Editing a minibinder against [ribosomal protein bS18]-alanine N-acetyltransferase

The target is [ribosomal protein bS18]-alanine N-acetyltransferase from Bacillota.

Target sequence: MELKDLQHVLEIESHSFTTPWSHYAFLTELRDNSFASYFVAKIKSPDKKDEIVGYAGMWIIMDEAHITTIAVEERYRRMGVGEKLLRHIIETAKEKGAVGMTLEVKESNMAARNLYEKLGFEIRGIRKKYYIEDNEDALIMWKDDLINDVEK

Starting binder sequence: HDDDDDDDDEREERLEEELKELKKQRRALIPELKDLRREFRSVDEGDEEEAEKLFKAIQKLEEEVEELYAEYVETEAELAAVRYQ

Structure prediction before any mutation:
Amino acid sequence: MELKDLQHVLEIESHSFTTPWSHYAFLTELRDNSFASYFVAKIKSPDKKDEIVGYAGMWIIMDEAHITTIAVEERYRRMGVGEKLLRHIIETAKEKGAVGMTLEVKESNMAARNLYEKLGFEIRGIRKKYYIEDNEDALIMWKDDLINDVEK
Amino acid sequence: HDDDDDDDDEREERLEEELKELKKQRRALIPELKDLRREFRSVDEGDEEEAEKLFKAIQKLEEEVEELYAEYVETEAELAAVRYQ
């Protein structure tokens, strides 16, 4: 993800989340956070240049990766974009030396939970009322064994 | 083996304990940084004073994470050197 992508990313963000990231928040994450990695998914558009249809990001801190965001444009949901993004993030985390990956997800977000479980994430905890606007709990999910090391 | 083997075992143990302490510090810092980023994510762009306050707080924690990572990389390199002699 580069600064030129940010306008399209913010459009997807505003349609995907109740509390979208501001332009300033994304800008500072891209330019100032040395342990962050952000990616876009693109498809070829018949009418113009490649179109951004999704994005994802993570923090890699020592041997641990933390997914910060993942979103897919509504028109392209259920077309495997989210899975491709997540697989790319997992592979990038392996390349950067992470042995485990974690995220927070709304308890009610069954589509995201099903995707994470498919890719080997397991529920390991709950943070009560983590999503303040919805007063909703977050499930804490972990994927261990990014490099075939089994830790349980 | 020679006398260096005993010194290497003690040094290896100290380095492993240092890594464990660095990971403990990470466990304390990450939740604070996530909370600040969540708050900053939705700050009103017209509220310049609040945005600047949050940005400075985030930068301070990000610098602490970067310092922690630099220590981690150095400790890992030293541990590898001890194990590979």

All structures here are generated by a model, and their binding effects are predicted rather than measured.

The first candidate changes the binder's F to L at position 40 and E to D at position 66. F40, on the first helix, rests against target Y24, A25 and T28, while E66, on the second, hydrogen-bonds to target S34. With the starting design as the baseline, the pair leaves predicted affinity about level and is not kept. L40 lies against target W21 instead, and D66 still reaches S34, so both smaller side chains seem to find adequate partners.

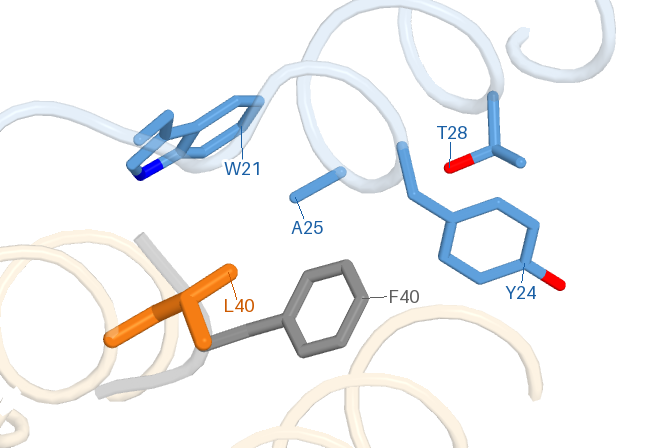
F to L at position 40, with the old side chain gray, the new one orange, and target W21, Y24, A25 and T28 blue. Each close-up shows one of several predicted models, with close polar atoms joined by dashes; only those that persist from model to model count as bonds in the text.

The next edit is K to R at position 20, a first-helix site with no lasting target contact. It neither helps nor hurts modelled binding, and the baseline stands. The arginine keeps the charge and also finds no partner, which probably explains the result.

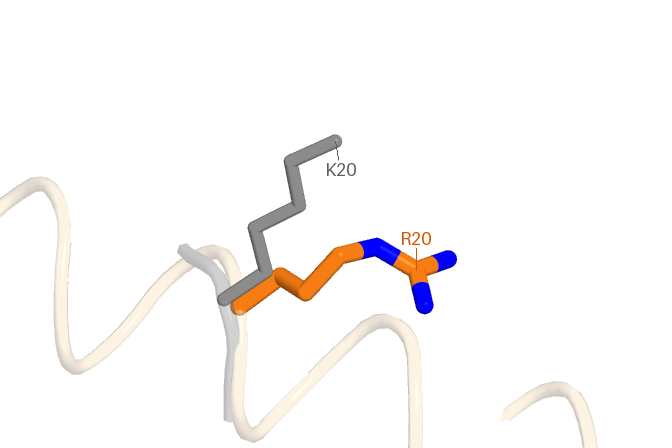
K to R at position 20, with no target residue near enough to draw.

R to W at position 37 replaces a first-helix arginine that forms a salt bridge with target E29, hydrogen-bonds to T28 and the A25 backbone, and leans on W59. In the prediction, this mutant looks like a step backward, and it is dropped. The tryptophan touches the same target residues without the polar bonds, and binder E62 stops packing against target N33. In this pose, ring packing apparently cannot make up for that polar network.

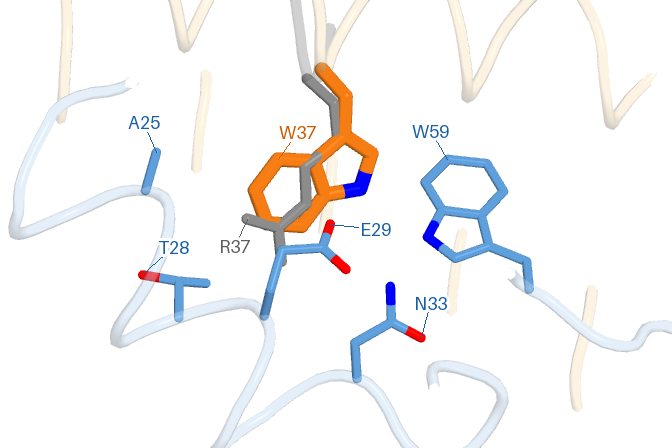
R to W at position 37, beside target A25, T28, E29, N33 and W59.

On the second helix, K to R at position 53 alters a residue that does not engage the target. Where this edit is made, computed affinity is preserved, and the baseline keeps its lysine. R53 also stays out of the interface, so it likely has little to influence.

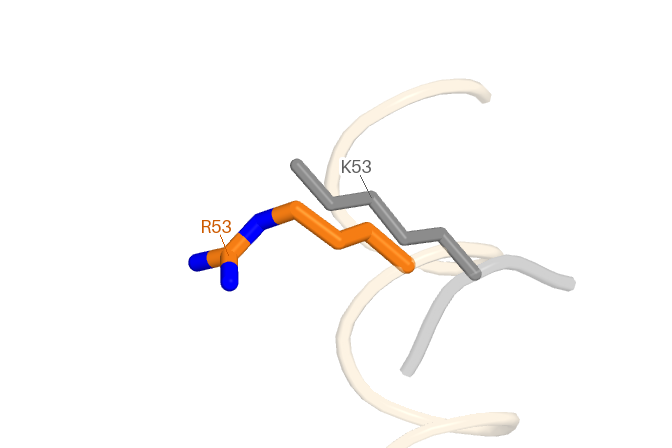
K to R at position 53, with no target residue in drawing range.

Y to Q at position 69 removes a second-helix ring that sits against target M62. Once it is introduced, the design becomes a tighter binder in the model, and this candidate is the new baseline. Q69 hydrogen-bonds to the M62 backbone, suggesting that this spot suits a slim amide able to meet the main chain. Other adjustments may contribute: binder L22 reaches target M62, binder R41 pairs with target E13, and binder R37 gains target W21 while losing its hydrogen bond to T28 and its packing against E29.

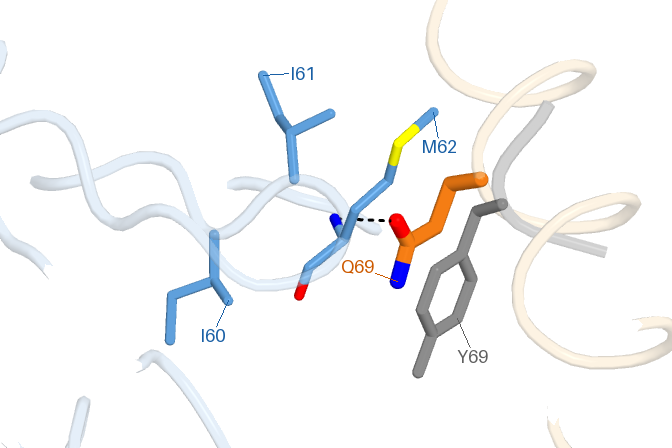
Y to Q at position 69, near target I60, I61 and M62.

L to I at position 33 reshapes a first-helix side chain nestled against target F35 and W59. Relative to the baseline, the edit lowers predicted affinity and is discarded. I33 retains only W59, and binder K34 loses its own contact with that tryptophan. Isoleucine is similarly hydrophobic but branches closer to the backbone, so shape is the likely problem.

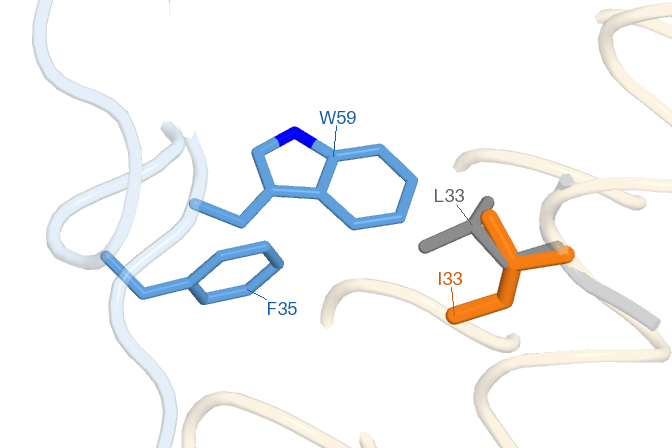
L to I at position 33, with target F35 and W59.

Y to R at position 72 puts a charge in place of a second-helix ring that lies on target M62. Computed binding suffers badly, and Y72 stays. The arginine still touches M62 and binder Q69 gains target I61, but binder R41 loses its salt bridge to target E13 and binder E66 its bond to the target S34 backbone. An aromatic face probably covers methionine better than a flexible, charged chain does, though the distant losses may matter too.

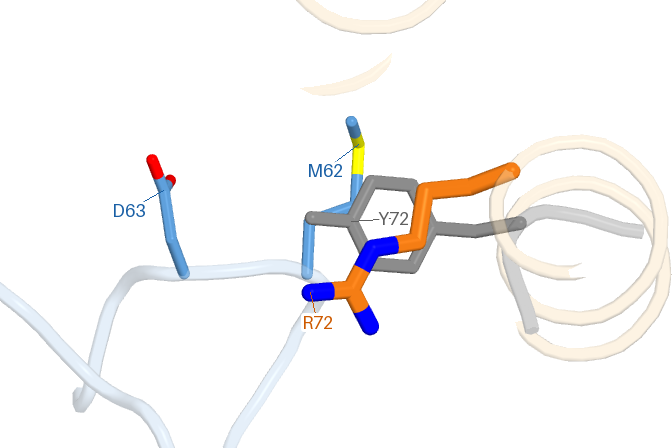
Y to R at position 72, next to target M62 and D63.

Another candidate combines L to Y at position 19 with R to F at position 37. L19, on the first helix, has no stable target contact, while R37 touches target W21 and W59 and pairs with E29. The double mutant looks like a predicted setback and is set aside. Y19 meets target M62 and hydrogen-bonds to D63, as binder K23 loses its salt bridge to D63. F37 keeps the arginine's neighbours but cannot pair with a charge. Either lost salt bridge could contribute, and this candidate does not separate them.

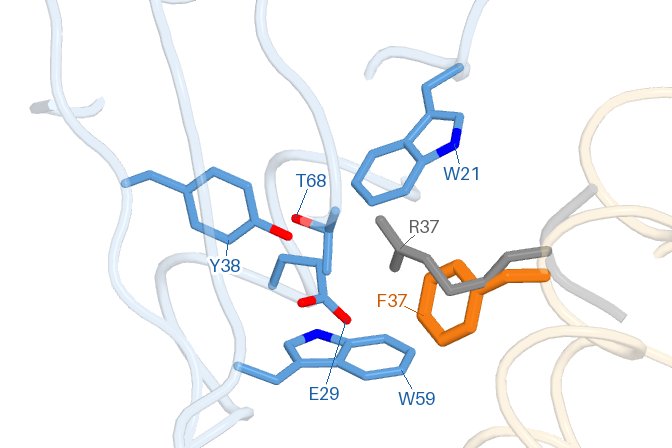
R to F at position 37, among target W21, E29, Y38, W59 and T68.

D to N at position 3 comes together with K to R at position 20, both at first-helix sites lacking a regular target partner. With these edits, expected affinity holds steady, and neither is adopted. The new residues make no lasting contact either, consistent with mild changes outside the interface mattering little.

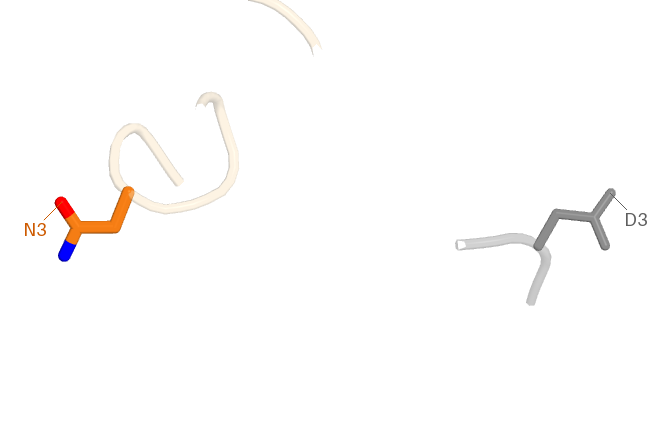
D to N at position 3, with the old binder overlaid on the new pose and no target residue close enough to show.

R to H at position 37 shortens the side chain that spans target W21, W59 and E29. The modelled binder becomes neither tighter nor weaker, so R37 remains. Histidine touches only W59, and contacts lapse between binder L22 and target M62 and between binder F55 and target Y24. The contacts do not explain why these losses cost so little.

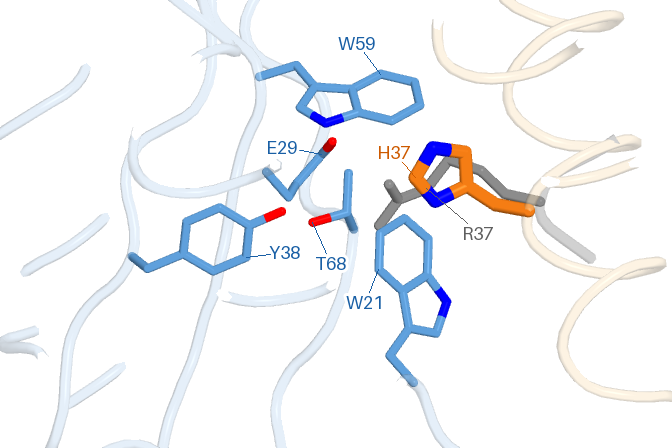
R to H at position 37, with target W21, E29, Y38, W59 and T68.

The next pair is R to K at position 38 and Q to M at position 69. R38, on the first helix, lies against target Y130 and hydrogen-bonds to its side chain and backbone, while Q69 bonds to the target M62 backbone. Against the baseline, the pair sharply lowers predicted affinity and is rejected. K38 loses the bond to the Y130 side chain, and M69 trades its backbone bond for packing on target F35 and M62. The pose shifts, and binder R26 releases the target I61 backbone. The lost hydrogen bonds may have held the binder in register, but neither edit is tested alone.

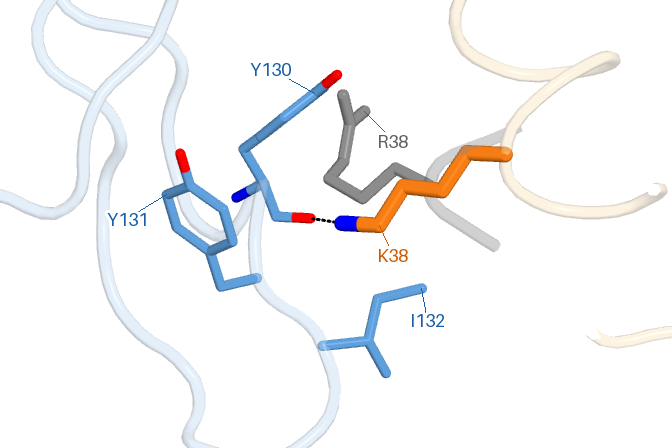
R to K at position 38, alongside target Y130, Y131 and I132.

R to Q at position 41 is then combined with Q to M at position 69. R41, on the first helix, pairs with target E13 and touches F17 and W21, and Q69 holds the target M62 backbone. This combination hurts modelled binding severely and is not retained. Q41 hydrogen-bonds to target W21 and, backbone to backbone, to S22, while M69 again meets target F35 and M62. The binder moves, breaking the links from its K23 to target D63 and from its R26 to the target I61 backbone. Methionine is common to both displaced candidates, making it a plausible but unproven cause.

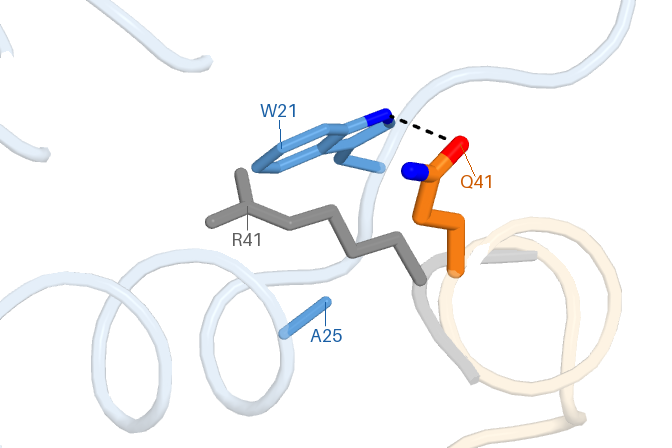
R to Q at position 41, near target W21 and A25, with the old binder overlaid on the new pose.

R to W at position 37 returns, now on the Q69 baseline, where the arginine contacts target W21, W59 and E29. This time the prediction looks like a wash, and the baseline is unchanged. W37 packs against those same residues and disturbs nothing else. Here the arginine already lacks its hydrogen bonds to target A25 and T28, so there may be less to lose.

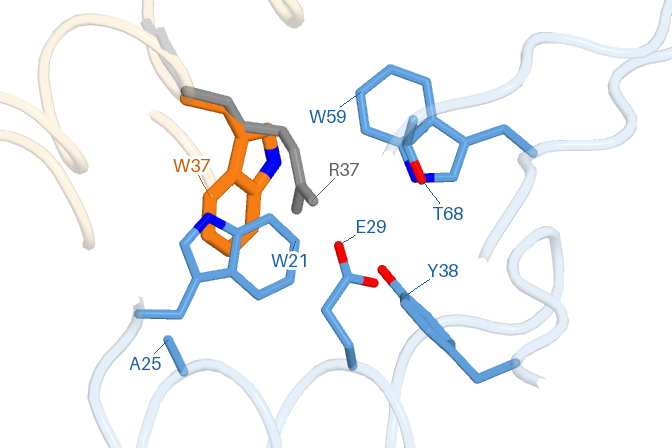
R to W at position 37, surrounded by target W21, A25, E29, Y38, W59 and T68.

R to F at position 37 is paired with E to L at position 62. R37 bridges to target E29 and touches W21 and W59, while E62, on the second helix, rests on target F35 near the like charge of E29. Where both edits are made, predicted affinity is roughly preserved, and neither carries forward. F37 contacts target T28, E29 and W59, and L62 contacts target N33. Relief of charge repulsion may offset lost salt bridges, including that from binder R41 to target E13.

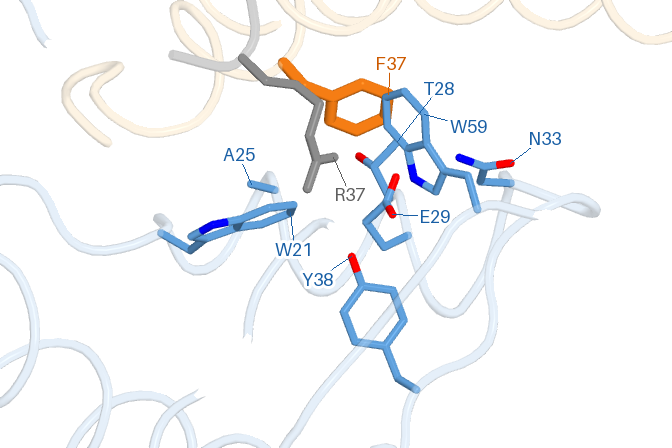
R to F at position 37, with target residues including T28, E29, N33 and W59.

R to Y at position 26 accompanies E to H at position 62. R26, on the first helix, lies along target I61, M62 and E64, bonds to the I61 backbone and pairs with D63 and E64. Binder E62 sits by target F35 and E29. With both introduced, the binder is expected to be about as tight as before, and the baseline stays. Y26 keeps the packing and hydrogen-bonds to target E64 and H66, H62 bonds to target N33, and binder R27 takes up a salt bridge with E64. The new polar contacts seem to compensate for the old.

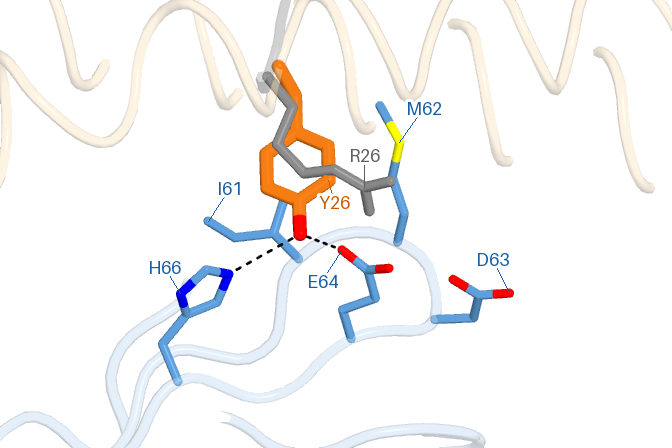
R to Y at position 26, against target I61, M62, D63, E64 and H66.

K to R at position 23 and R to K at position 41 swap basic residues on the first helix. K23 pairs with target D63, and R41 pairs with target E13 while touching F17 and W21. The swap keeps computed affinity at baseline and is not taken up. Both salt bridges survive, and K41 also bonds to the target T19 backbone and touches P20 and W21. Either basic side chain appears to serve at these sites.

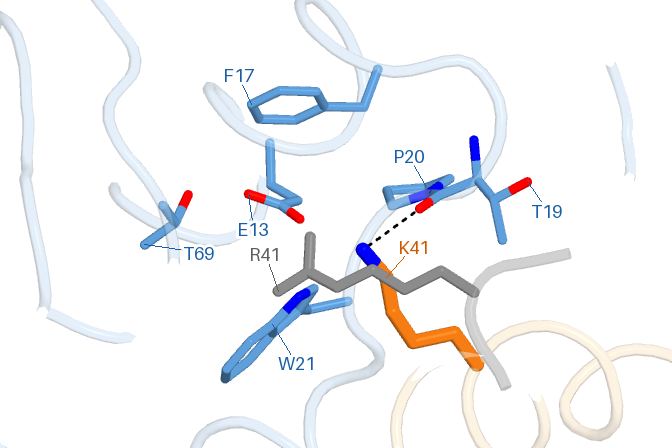
R to K at position 41, with target residues including E13, F17, T19, P20 and W21.

L to Q at position 33 makes polar the side chain that sits against target F35 and W59. It hurts predicted binding, and leucine is retained. Q33 touches only W59, the pose shifts, and binder L22, R37 and R41 lose target M62, W21 and E13, respectively. Like isoleucine, glutamine misses F35, which suggests that this position needs to reach both aromatic rings.

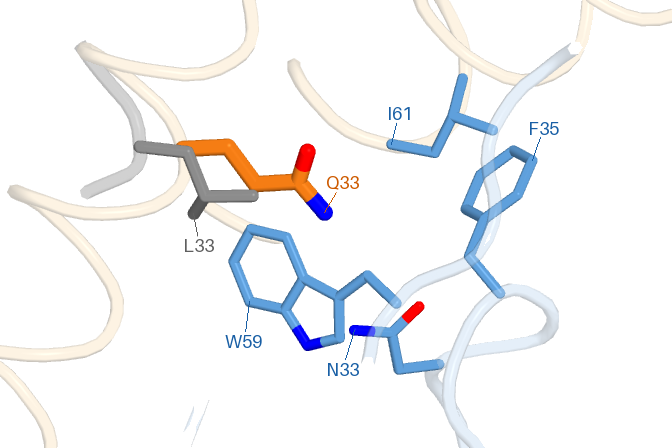
L to Q at position 33, near target N33, F35, W59 and I61.

F to L at position 40 is combined with I to F at position 58. F40 rests on target W21, which I58, on the second helix, only grazes. The mutant looks like an improvement in the prediction and becomes the baseline. L40 contacts target W21 and S22, while F58 has no persistent target contact. Binder A51 gains target W21, binder S42 reaches target I132, and binder R37 bonds to target T69, although R37 and R41 both leave W21. Moving bulk between the helices may reseat the binder around that tryptophan. L40 appeared earlier only with another partner edit and baseline, so the credit belongs to the pair.

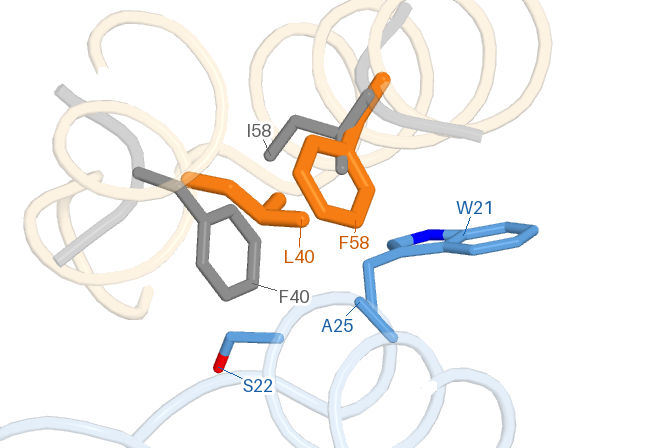
F to L at position 40 and I to F at position 58, with target W21, S22 and A25.

This candidate is the best overall and is predicted to bind far better than the start. It carries F to L at position 40, I to F at position 58 and Y to Q at position 69, and its interface is modelled with confidence.

Final binder sequence: HDDDDDDDDEREERLEEELKELKKQRRALIPELKDLRRELRSVDEGDEEEAEKLFKAFQKLEEEVEELQAEYVETEAELAAVRYQ

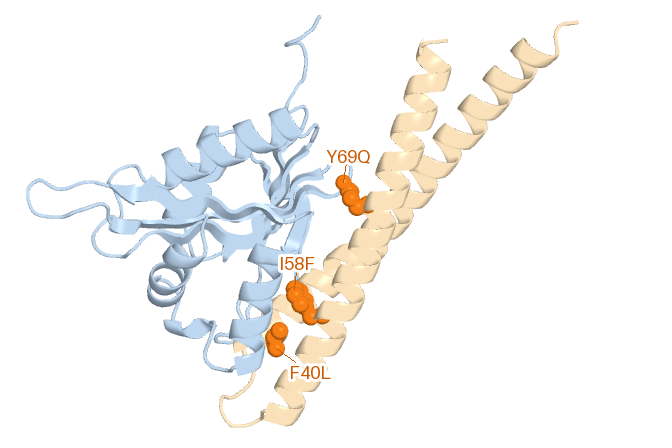
The final complex, with the target pale blue, the binder pale orange and the side chains that differ from the start as orange spheres.

The predictions favor a binder that covers the target's hydrophobic side chains and hydrogen-bonds to the backbone beside them. Around target I61 and M62, that means packing from binder L22, I30, V65, L68 and an aromatic Y72, with R26 and Q69 reaching the main chain. Binder position 33 does best with leucine, spanning target F35 and W59. Near target W21, the favored arrangement is the smaller L40 together with F58.

Polar contacts complete the modelled interface: binder K23 and R26 meet the acidic patch at target D63 and E64, K34 pairs with target E104, D35 with target R127, and R38 bonds to target Y130. Position 37 tolerates rings in some settings, but no candidate replacing its arginine improves, and conservative edits outside the interface gain nothing. The predictions argue against isoleucine or glutamine at 33, and most strongly against arginine at 72 and the combinations carrying methionine at 69.